A site built largely from β-strands asks a helical binder to cover a mixed surface, where nonpolar patches lie among amides, charges and backbone groups that need hydrogen-bond partners once water is displaced. The target here is a beta-xylosidase C-terminal Concanavalin A-like domain-containing protein from leotiomyceta, and the binder is a 64-residue minibinder. All structures and binding outcomes described here are computed predictions, not measurements.

The target sequence, possibly a single domain of the protein, is: MSQFKFANSNEKVPGDGTPPAEFAIKAPPSTDIWSKPPSSIRFTAPILYQSVPLESFKRARAAFNAQWQKKYDQGGLIIVLNATDGSQKWVKTGIELTHGRPHLSVVTKDRWADWGLLPVPSGGAAATLELVREQDNSLWIYLKSPIREVTWVFEEQNVQDCWVGVYAARPSSEGGELFVNFGHLVIDLA

The starting binder is: DDDDDDDDDLANLTDEQRYARAKKMAATWTAQYEKLQGRKLTPEEYEKKMKEATSLAISLLRTL

Backbone model:
């Protein structure tokens, strides 16, 4: 398994580049991953990732939780497609605090962010999510059962580098830093 | 199945084993929280974080 790296963080990578079974990520306030051009483009939140060839991706899985306290506190799994022309497309999925409660969240960014939400079924602060490249060459997202299909990820051309990993963000400017706990991170490649 | 740290089937833990595993996960997360704070926690702060992290770990194990 390749060494992990941080984007948007000066923190040392957990486990000297190989995260242990349980680890945490600190997200500063005023951080996010979002894109509504031209008015709002934010890619400032910490991402702990492996660089992988897009065609090698099979699945990624993580369990995570936090004390979600501020509006839009979030954390989960992310895949980022870095194109040869420097542009980015991404899919993030996790928990996000909105409408007064934690929600399962899927945001896809092809050109603009598209946000799907479902209240966490348990009402709780934890989830285990899985991203899978299925036989139909779509990205499928599971919480035990499927919650989203994203049809374009593995059809993208000119991807120079693919990041697969986890993220944490605190878009609020208040409340200090958010700590998101992760466990059982798995990234399987062909 | 035994009481050692290398349990591989987290879905089949007894309640006692699940609680023991949750405390271990909580200790790991609390130690990392302390490291990321850049200062030592007081005993009261540490106990509060351990209680929060244990509750979170139990909830997480139920999601597996």
């Amino acid at each position: 398994m390749s060494q992990f790296k941080f984007a948007n963080s000066n923190e040392k990578v957990p486990g000297d580049g190989t995260p242990p079974a349980e680890f945490a990520i600190k997200a500063p306030p005023s951080t996010d991953i979002w894109s509504k051009p031209p008015s709002s483009i934010r890619f400032t939140a910490p991402i702990l990732y492996q660089s992988v060839p897009l065609e090698s991706f099979k699945r990624a899985r993580a369990a995570f939780n936090a004390q979600w306290q501020k509006k839009y506190d979030q954390g989960g799994l992310i895949i980022v497609l870095n194109a040869t022309d420097g542009s980015q497309k991404w899919v993030k999925t996790g928990i996000e605090l909105t409408h007064g409660r934690p929600h399962l969240s899927v945001v896809t960014k092809d050109r603009w962010a598209d946000w799907g939400l479902l209240p966490v079924p348990s009402g709780g602060a934890a989830a285990t999510l899985e991203l899978v490249r299925e036989q139909d060459n779509s990205l499928w997202i599971y919480l035990k059962s499927p919650i989203r299909e994203v049809t374009w990820v593995f059809e993208e051309q000119n991807v120079q580098d693919c990041w697969v990993g986890v993220y944490a963000a605190r878009p609020s400017s208040e409340g200090g830093e958010l700590f998101v706990n992760f466990g059982h991170l798995v990234i399987d490649l062909a | 199945d035994d009481d050692d740290d290398d349990d591989d089937d987290l879905a089949n833990l007894t309640d006692e084993q699940r609680y023991a595993r949750a405390k271990k996960m909580a200790a790991t997360w609390t130690a990392q929280y302390e490291k990321l704070q850049g200062r030592k926690l007081t005993p009261e702060e540490y106990e509060k974080k351990m209680k929060e992290a244990t509750s979170l770990a139990i909830s997480l194990l139920r999601t597996l």

In the binder's first helix, R21 forms a salt bridge with target E22, against which M25 and T28 also rest. Binder W29 lies among target E22, F23, N65 and N181, while binder Q32, Y33 and L36 extend the interface toward target K26 and F179. From the second helix and the tail, binder L56, L60, T63 and L64 cover target A63 to A66 and A126 to T128. Each variant is made from, and compared with, the best design so far, called the incumbent.

The L60M variant's predicted affinity for the target is higher than that of the starting design. Methionine keeps the leucine's contacts with target A63 and F64, and nearby binder L56 now also reaches target Q67. The flexible, unbranched side chain may settle more easily against this strand. L60M is carried forward.

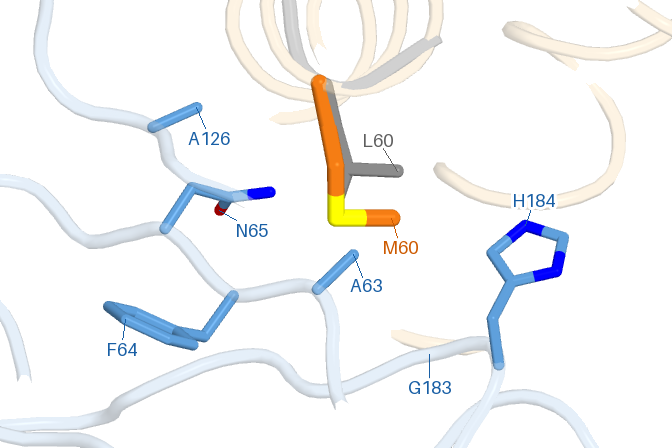
L60M is shown with target A63, F64, N65, A126, G183 and H184, with the old side chain gray, the new one orange and target residues blue. These views use one predicted model apiece and draw its polar contacts as dashes; the text follows the consensus of the predictions, so the two can differ.

Once W29N+L64T is made, the modeled interaction is severely undermined. In the incumbent, binder W29 combines broad packing with a hydrogen bond to the backbone of target F182, and the terminal L64 rests on target T128 and H184. The variant cannot be placed reliably, so its contacts are unknown. Loss of the large indole ring is a plausible cause, but the effects of the two replacements are not separated. Neither is kept.

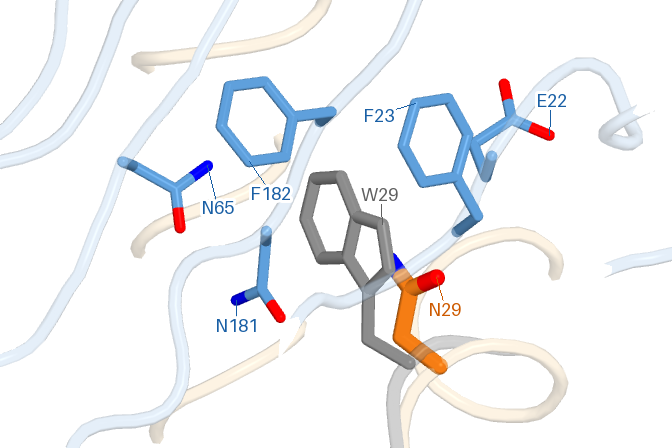
W29N is shown with target E22, F23, N65, N181 and F182, with the variant laid onto the earlier design's pose.

What is modeled next is T63F, and it appears to impair binding greatly. Near the end of the second helix, threonine fits against target A126 and A127 and hydrogen-bonds to T128. Phenylalanine meets target S122 instead of the alanines, and the bond to T128 comes from the binder's backbone. The ring is probably too bulky for this spot, and it has no hydroxyl. T63 stays.

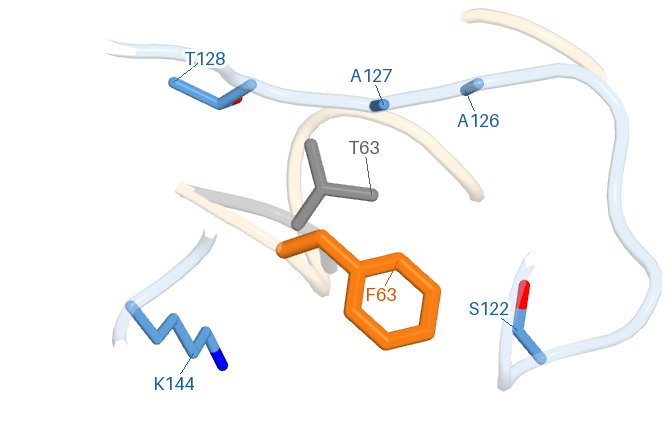
T63F is shown with target S122, A126, A127, T128 and K144.

The T63V variant's computed affinity is lower than the incumbent's. Valine, close to threonine in shape, retains the packing against target A126 and A127, but it bonds to target T128 only through its backbone, and binder L64 loses contact with that residue. Taken with T63F, this suggests that both compact size and the hydroxyl matter here. The replacement is dropped.

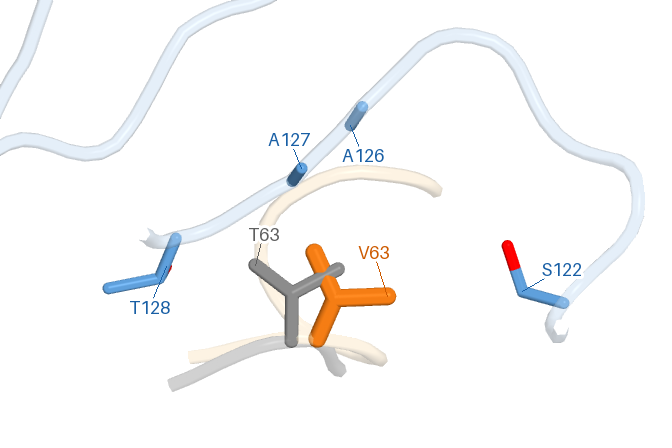
T63V is shown with target S122, A126, A127 and T128.

With E52Q made, the predicted interaction is preserved much as in the incumbent. The second-helix glutamate only grazes target Q67, whereas glutamine lies against it and forms a hydrogen bond. Binder L56 meanwhile loses its own contact with Q67, so gain and loss may cancel. The incumbent keeps E52.

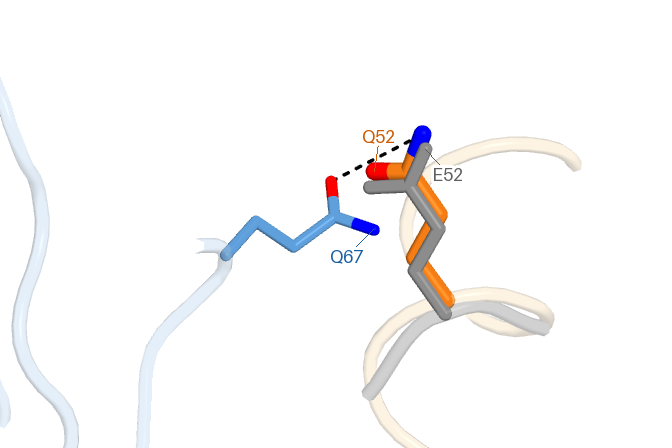
E52Q is shown with target Q67.

Modeling R62K appears to leave binding essentially unaffected. Arginine and lysine at this second-helix position both make only marginal contact with target K144. An exchange that conserves positive charge at the rim of the interface probably changes little that the target encounters. It is not adopted.

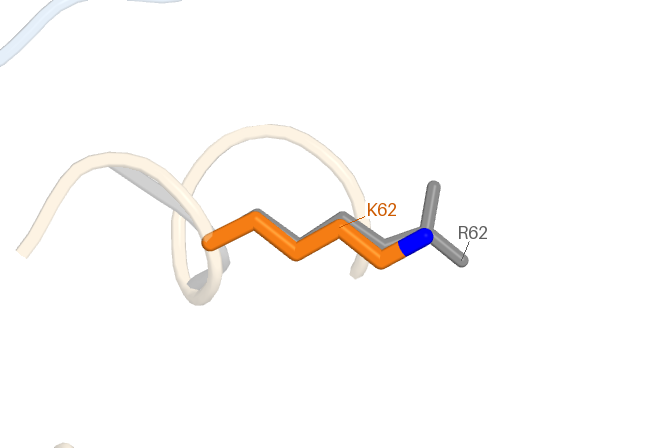
R62K is shown with no target residue close enough to be drawn.

For the S59A variant, predicted affinity is higher than for the incumbent. Both serine and alanine merely brush target A126, so the contacts do not explain the gain. Alanine favors helices more than serine does and may steady the second helix next to binder M60. S59A joins L60M in the incumbent.

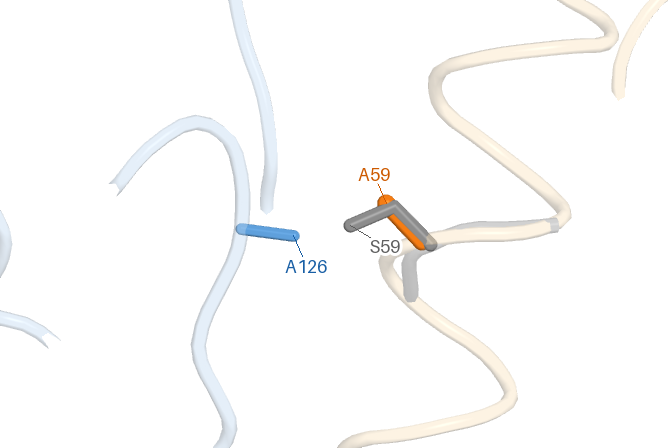
S59A is shown with target A126.

Once L36E+L56F is introduced, the computed interaction is greatly weakened. In the incumbent, first-helix L36 lies against target K26 and F179, and second-helix L56 against target N65 and A66. No dependable arrangement of the complex emerges for the variant. A carboxylate may be poorly suited to the ring of F179 despite the nearby lysine, and phenylalanine may crowd N65, but either replacement or both could be responsible. Both leucines stay.

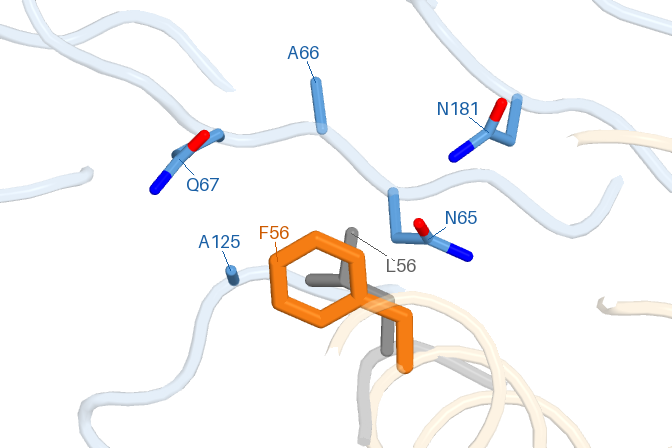
L56F is shown with target N65, A66, Q67, A125 and N181.

The replacement modeled in this case is L64Y, and binding appears about the same. The terminal leucine touches target T128 and H184, and its backbone hydrogen-bonds to target K144. Tyrosine only skims target R61, T128 and K144. That these contacts loosen at no evident cost suggests that the chain end contributes little. L64 is retained.

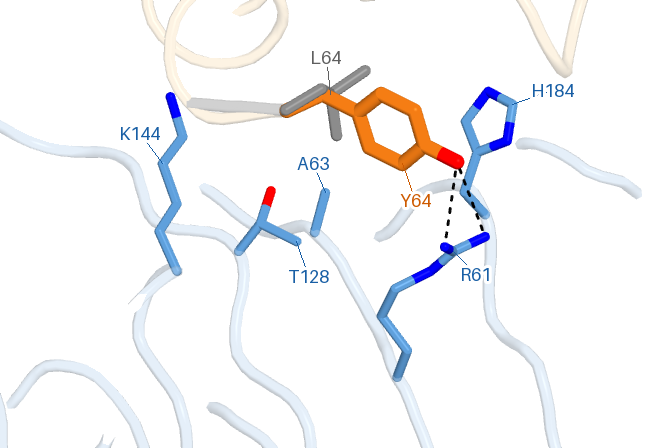
L64Y is shown with target R61, A63, T128, K144 and H184.

The D4N+A53Q variant's predicted affinity exceeds that of the incumbent. Position 4, in the binder's acidic N-terminal loop, has no persistent target contact before or after. In the second helix, Q53 forms a hydrogen bond to target N181 where alanine makes no lasting contact. Binder L36 also gains contact with target A24, and binder Q37 with target F179. Pairing between the glutamine and asparagine amides is a reasonable explanation, although neither replacement is tested alone. Both are carried forward.

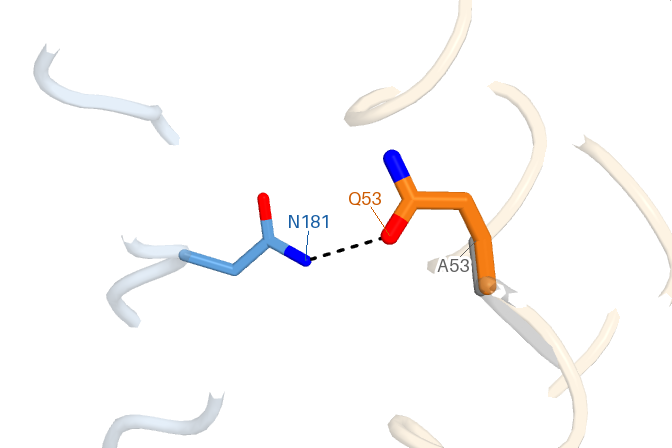
A53Q is shown with target N181.

When L56T is made, the modeled interaction is undermined. Leucine spans target N65, A66 and Q67, whereas the shorter threonine reaches only N65, to which it hydrogen-bonds. Binder Q37 also loses contact with target F179. The polar bond apparently fails to repay the lost packing, and a β-branched residue may suit the helix less well. The incumbent stands.

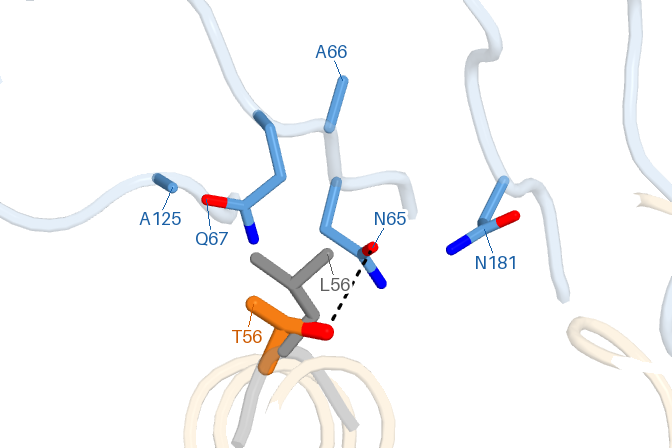
L56T is shown with target N65, A66, Q67, A125 and N181.

What is modeled here is L56T+L64I, which appears to impair binding. Binder T56 again touches only target N65, now without the hydrogen bond. Binder I64 rests on target A63 and H184, giving up the leucine's links to T128 and K144. Contacts from binder W29 to target N65 and from binder Q37 to target F179 disappear too. Since L56T is unfavorable alone, the decline need not involve isoleucine. Neither is kept.

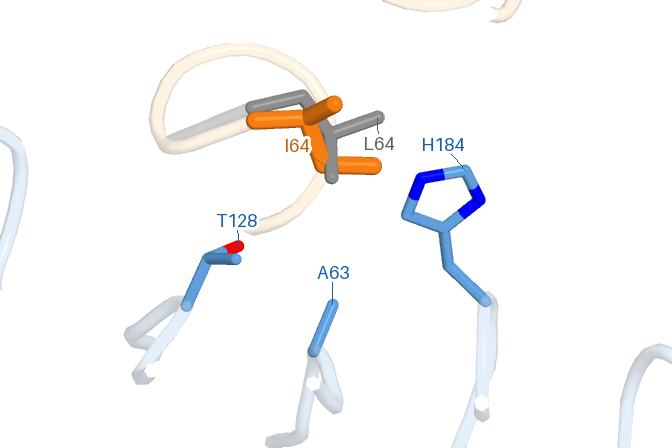
L64I is shown with target A63, T128 and H184.

Compared with the incumbent, the Q53R+L64Q variant has a lower computed affinity. Arginine loses the glutamine's hydrogen bond to target N181 and scarcely reaches that residue or F179. At the binder's terminus, Q64 trades the leucine's packing and backbone hydrogen bond for glancing contacts with target R61, A63, T128 and K144. The tolerance of L64Y hints that position 53 matters more, but this pair cannot establish it. Both replacements are set aside.

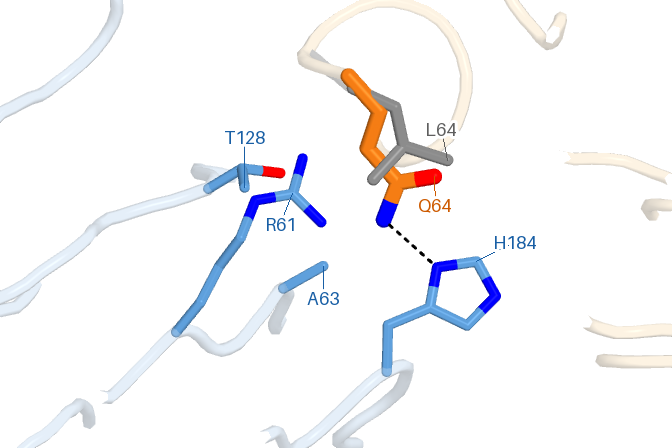
L64Q is shown with target R61, A63, T128 and H184.

Once L64M is made, the predicted interaction remains about as strong as in the incumbent. Methionine keeps contact with target H184 and gains A63, while losing the packing against T128 and the backbone bond to K144. The binder's terminus again seems able to rearrange at little cost. Leucine remains in place.

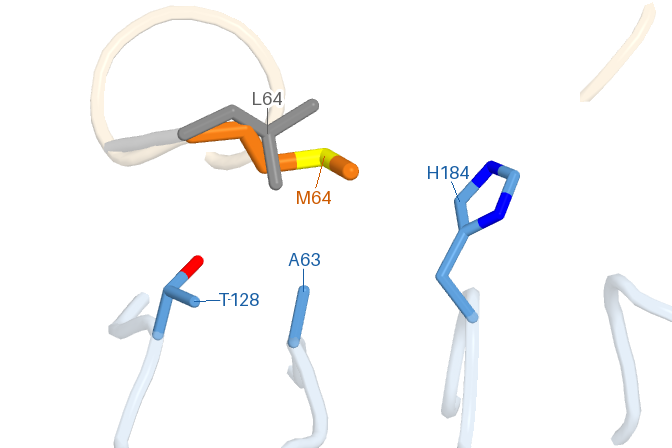
L64M is shown with target A63, T128 and H184.

As modeled, M25N appears to impair binding. Methionine and asparagine at this first-helix position both lie against target E22, so the contacts alone do not account for the decline. The short, polar asparagine may cover the aliphatic part of the glutamate less well, and it is a poorer helix former. M25 stays.

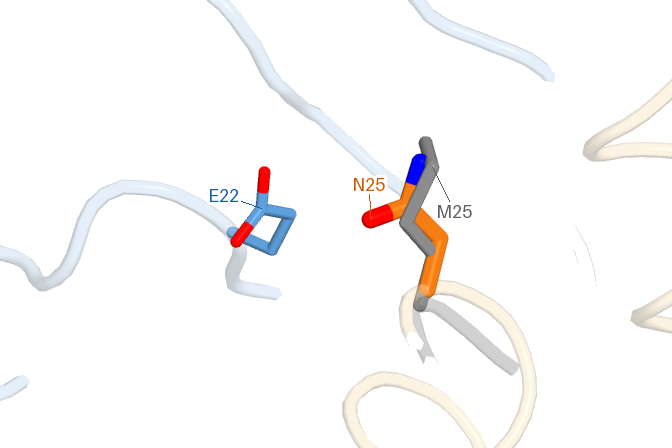
M25N is shown with target E22.

The best design overall carries D4N+A53Q+S59A+L60M. It is predicted to bind far better than the starting binder, and its interface is modeled with confidence.

Its sequence is: DDDNDDDDDLANLTDEQRYARAKKMAATWTAQYEKLQGRKLTPEEYEKKMKEQTSLAIAMLRTL

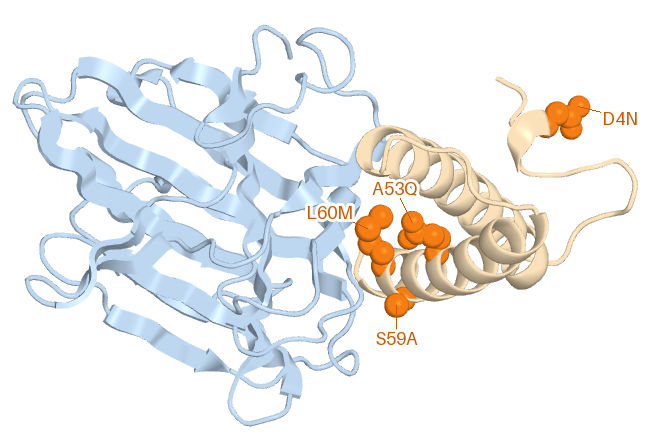
The whole final complex is shown with the target pale blue, the binder pale orange and the side chains that differ from the start as orange spheres.

The predictions favor a binder that lays nonpolar side chains across this target's strands and adds well-placed neutral hydrogen bonds. In the first helix, this means a large aromatic residue at W29, which packs among target E22, F23, N65 and N181 and bonds to the backbones of target F23 and F182. It is flanked by a long nonpolar M25 against target E22, and by Y33 and L36 against target F179. The second helix is best served by a leucine at 56 spanning target N65 to Q67, alanine at 59, a flexible methionine at 60 over target A63 and F64, and a compact, hydroxyl-bearing threonine at 63 beside target T128. A glutamine at 53 reaching target N181 is also favored, though it is introduced only together with D4N.

Binder positions 52, 62 and 64 accept the single replacements tried without predicted benefit. The predictions argue against a bulky ring or loss of the hydroxyl at 63, and against short polar residues at 25 and 56. They also disfavor Q53R+L64Q and, much more strongly, W29N+L64T and L36E+L56F, pairs that replace large nonpolar residues of the interface.